Side-chain swaps in a nanobody against a HipA-like kinase domain

Target, a bacterial HipA-like kinase domain-containing protein: MDDDDVEMFVKLSAGCDQAETNLAREVIAACLAADLGLPVPKPWLVEIPSEIIPVVADAQIADKLRRSSPIAFGSTRTSGFSAWATGQRLSDAMRPTASGVLLFDAVIQNPDRRADNPNCLISGNELRIIDHELAFMHKMVLLWTAPWVLGGMKDLETPGRHIFVQELKGTPIDFSSIKSQWNSLSDARLKEYEGSIPSEWATAHADVHAALKLIADARDNIDDCIKELGRILT

Starting nanobody: QVQLVESGGGLVQPGGRLRLSCAASGFTDKILYVQWYRQSPGTERELVAAIRMFSGNADYGDSVKGRFTISRDNAKTTVYLEMNSLKPEDTATYYCSAIAKGVEYWGRGTQVTVSS

The target's site combines a greasy stretch from Met137 to Leu143, charged residues including Arg114, Lys154, Asp155 and Arg161, and a helix carrying Gln18 and Asn22. Structures and changes in binding are all predicted, never measured. Numbering runs sequentially along each chain, not by an antibody scheme. Each candidate carries swaps in the binder and is compared with the working design, the best so far.

For this binder, tyrosine 33 to glycine with aspartate 59 to serine is predicted to hinder binding severely. Tyr33 in CDR1 had rested on the target's Met137 and Val141, while Asp59 in CDR2 paired with its Lys154. No reliable pose emerges, and losing the aromatic ring is one plausible cause.

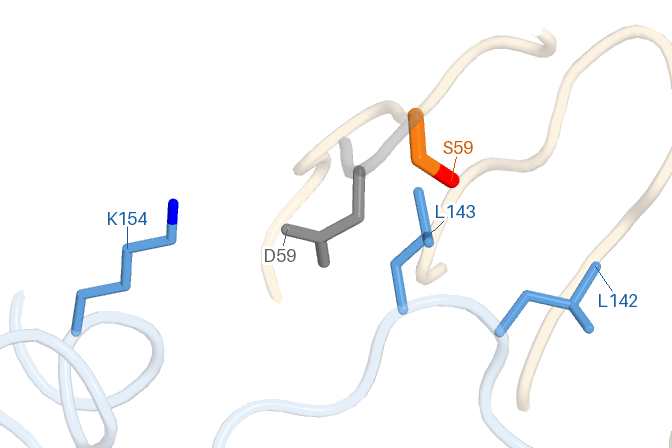
Aspartate 59 to serine near the target's Leu142, Leu143 and Lys154, with the old side chain gray, the new one orange and target residues blue. Each close-up shows one of several predicted models, with close polar atoms joined by dashes; the text follows the consensus of the predictions, so the two can differ.

Consider arginine 52 to aspartate, aspartate 59 to glycine and valine 103 to isoleucine, which together improve predicted binding. In CDR2, Arg52 lay against the target's Asp155; Asp52 forms a salt bridge with its Arg161, despite the like charge of Asp155 nearby. Gly59 gives up the Lys154 bridge. In CDR3, Ile103 trades a backbone hydrogen bond to the target's Gln18 for added packing on Cys16. This becomes the working design.

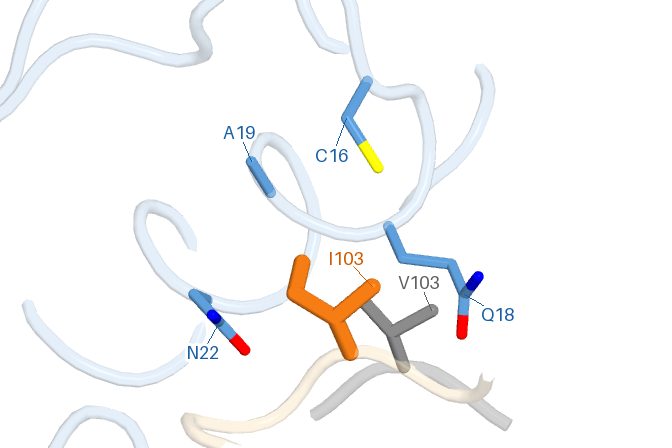
Valine 103 to isoleucine beside the target's Cys16, Gln18, Ala19 and Asn22.

With tyrosine 33 to valine, phenylalanine 54 to glutamate and glycine 102 to tryptophan installed, the binder is expected to be far inferior. No dependable pose is found. The swaps remove one ring from the target's Val141 and Leu143 and another from its Arg114 and Arg161, while adding bulk to CDR3 near its Asn22. Any of these could be responsible.

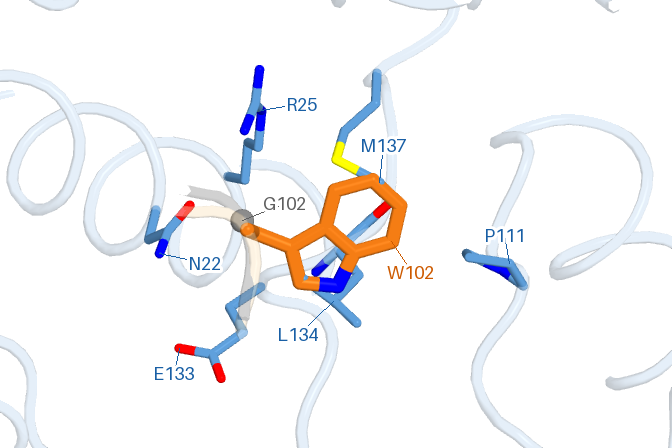
Glycine 102 to tryptophan, laid onto the earlier design's pose, near the target's Asn22, Arg25, Glu133 and Leu134.

The variant with leucine 32 to methionine and serine 55 to asparagine is judged much worse in predicted binding. Leu32 in CDR1 had touched the target's Leu134, and Ser55 in CDR2 its Thr158. The model cannot place this candidate with confidence, and the old contacts do not explain why such mild swaps cost so much.

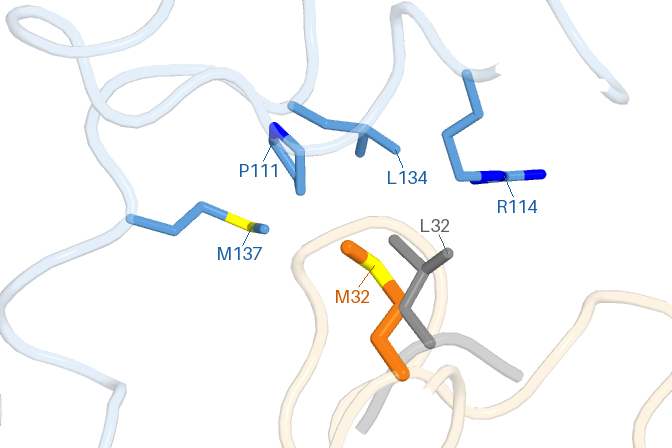
Leucine 32 to methionine among the target's Pro111, Arg114, Leu134 and Met137.

Combining aspartate 52 to serine, serine 55 to glycine and isoleucine 103 to phenylalanine greatly hinders modelled binding. The pose is uncertain. Serine cannot keep the salt bridge to the target's Arg161, glycine offers no side chain to its Thr158, and a ring may fit poorly by its Cys16 and Gln18.

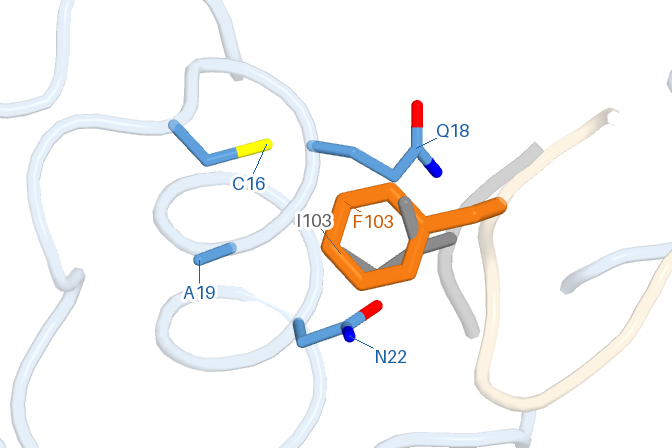
Isoleucine 103 to phenylalanine by the target's Cys16, Gln18, Ala19 and Asn22.

Take lysine 30 to phenylalanine with isoleucine 103 to proline, which is predicted to improve binding. Lys30 in CDR1 bridged to the target's Asp116 but sat near its positive Arg114. Phe30 packs against that arginine, probably replacing repulsion with a favorable ring contact. Pro103 keeps only the Cys16 contact, and the binder's Lys101 exchanges a bridge to the target's Glu133 for one to Asp131. Both swaps enter the working design.

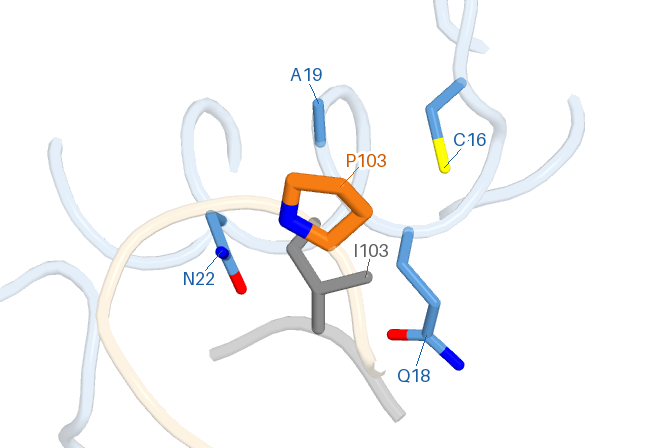
Isoleucine 103 to proline next to the target's Cys16, Gln18, Ala19 and Asn22.

With phenylalanine 54 to methionine and asparagine 57 to arginine in CDR2, the binder is computed to be superior. Met54 keeps the ring's contacts with the target's Arg114, Thr158 and Arg161, losing Gly160. Asn57 scarcely reached the target, whereas Arg57 bridges to Asp155, hydrogen bonds to the Leu143 backbone and lies along Leu143 and Lys154. That reach seems to outweigh the lysine's like charge, though neither swap is tested alone. The working design takes both.

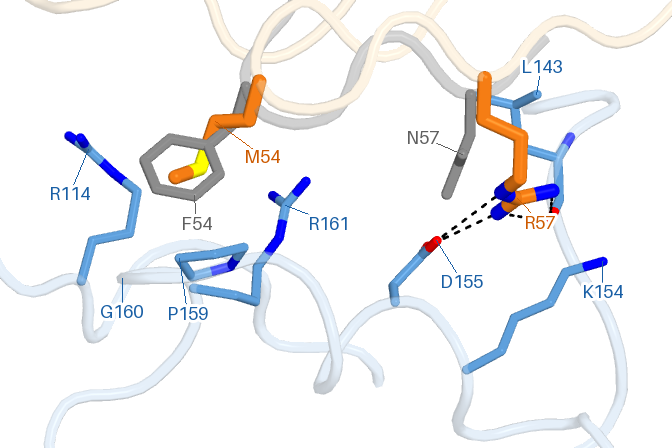
Phenylalanine 54 to methionine and asparagine 57 to arginine, with the target's Arg114, Leu143, Lys154, Asp155 and Arg161.

The candidate with alanine 50 to lysine and arginine 57 to histidine is rated much worse in predicted binding. Ala50 in CDR2 sat on the target's Leu142 and Leu143. Lys50 reaches Val141 and bonds to the Leu142 backbone, but brings charge to a greasy patch. The shorter His57 only grazes the target's Thr158, forfeiting the Asp155 bridge.

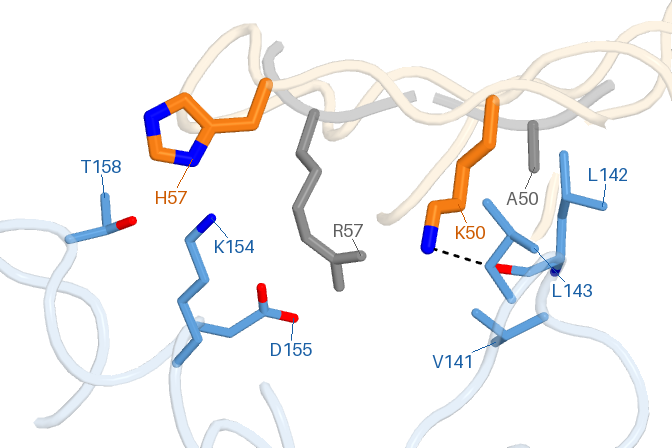
Alanine 50 to lysine and arginine 57 to histidine, with the target's Val141, Leu142, Leu143, Asp155 and Thr158.

Here, glycine 59 to arginine with glycine 102 to asparagine sharply hinders predicted binding. Gly59 made little contact, and Arg59 gains packing on the target's Leu142 and a bridge to Asp155. Asn102 touches the target's Ala19 and Asn22 but loses glycine's backbone hydrogen bonds to Asn22 and Glu133. A side chain may keep CDR3 from approaching closely enough.

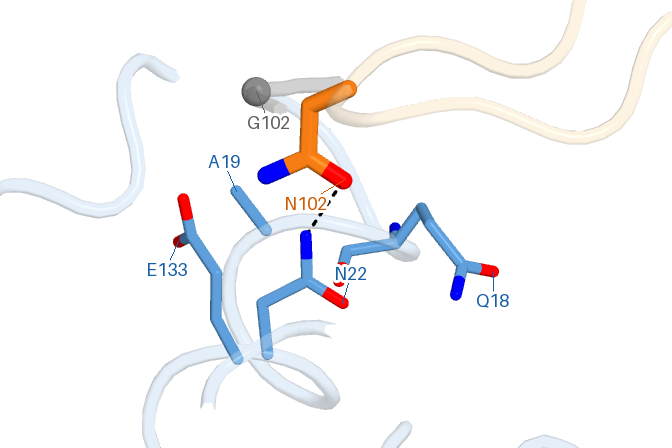
Glycine 102 to asparagine near the target's Gln18, Ala19, Asn22 and Glu133.

Consider alanine 58 to valine with alanine 100 to valine, which worsens modelled binding. Before and after, position 58 in CDR2 just brushes the target's Leu143, and position 100 in CDR3 its Leu134. The contacts leave the decline unexplained.

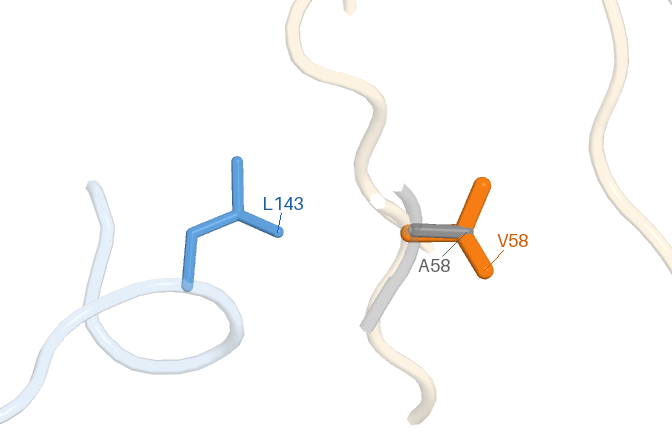
Alanine 58 to valine near the target's Leu143.

With glycine 59 to proline and alanine 100 to glutamate in place, the binder is expected to be far inferior. Neither old residue made much contact, yet no trustworthy pose remains. Proline may distort the strand facing the target's Leu142 and Leu143, or the new charge may suit its Leu134 poorly.

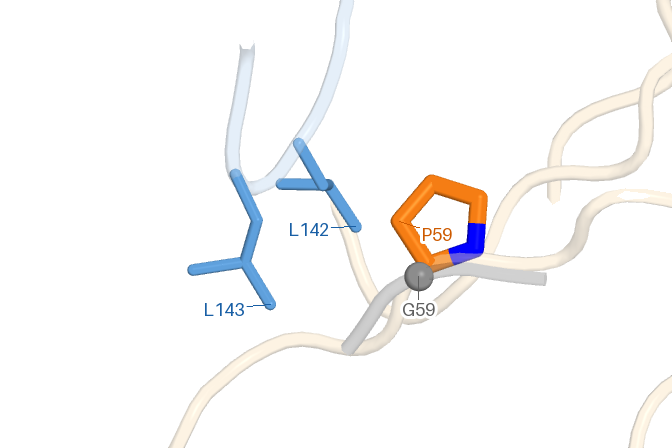
Glycine 59 to proline beside the target's Leu142 and Leu143.

The variant with glutamine 35 to glutamate and alanine 50 to valine is judged worse in predicted binding. Position 35 in CDR1 still only skims the target's Met140, and Val50 meets the same two leucines as alanine did. Charge or crowding beside this greasy stretch could matter, but the contacts show no clear cause.

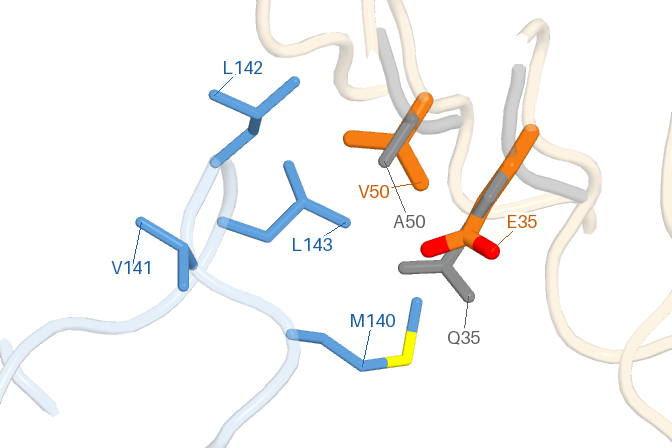
Alanine 50 to valine and glutamine 35 to glutamate along the target's Met140 to Leu143.

Pairing methionine 54 to tyrosine with arginine 57 to threonine strongly hinders computed binding. Tyr54 keeps methionine's contacts and adds hydrogen bonds to the backbone of the target's Pro159 and Gly160. Thr57 hardly reaches the target's Leu143 and loses the Asp155 bridge. As with histidine, giving up the arginine looks like the costly part.

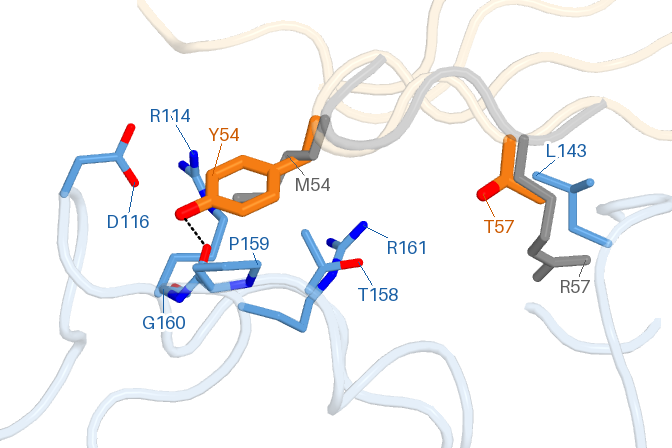
Methionine 54 to tyrosine and arginine 57 to threonine, with the target's Arg114, Leu143, Pro159, Gly160 and Arg161.

Take leucine 32 to asparagine with alanine 100 to tyrosine, which greatly worsens predicted binding. Leu32 had packed on the target's Asp112 and Arg114, and Ala100 lay at the edge of its Leu134. No pose is convincing, perhaps because leucine's shape is needed or position 100 has little room.

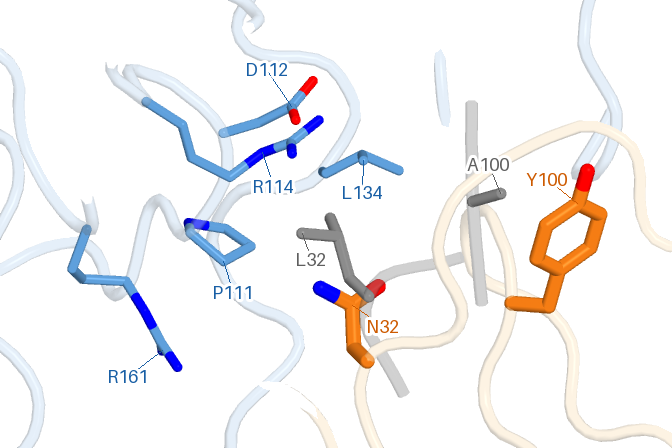
Leucine 32 to asparagine and alanine 100 to tyrosine, with the target's Pro111, Asp112, Arg114 and Leu134.

The best design overall carries Phe30, Asp52, Met54, Arg57, Gly59 and Pro103. It has a confidently modelled interface and is predicted to bind far better than the start.

Final nanobody: QVQLVESGGGLVQPGGRLRLSCAASGFTDFILYVQWYRQSPGTERELVAAIDMMSGRAGYGDSVKGRFTISRDNAKTTVYLEMNSLKPEDTATYYCSAIAKGPEYWGRGTQVTVSS

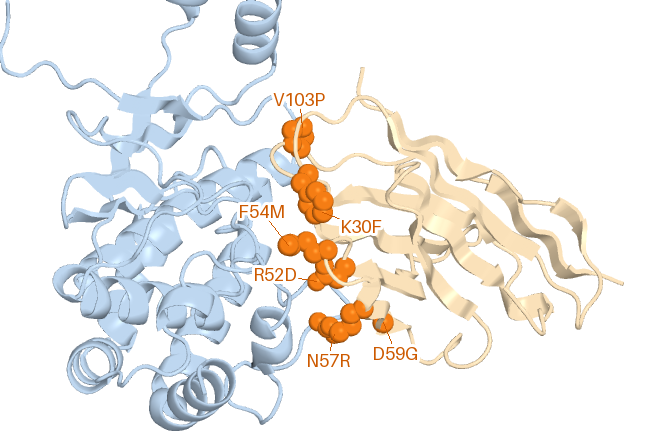
The final complex, target pale blue and binder pale orange, with side chains that differ from the start as orange spheres.

The predictions favor nonpolar side chains at binder positions 30, 32 and 54 around the target's Arg114, and Tyr33, Leu47 and a small Ala50 against its Leu142 and Leu143. They favor matched charges: Asp52 for the target's Arg161, a long Arg57 for its Asp155, and Lys101 for its Asp112 and Asp131. In CDR3, they favor Gly102, whose backbone bonds to the target's Asn22 and Glu133, and a compact Pro103 against its Cys16.

Because swaps come in groups, the cautions are tentative. The predictions argue against shrinking binder residues 33 or 57, enlarging 50, 100 or 102, replacing Leu32 or Gly59, and adding charge beside the target's greasy stretch.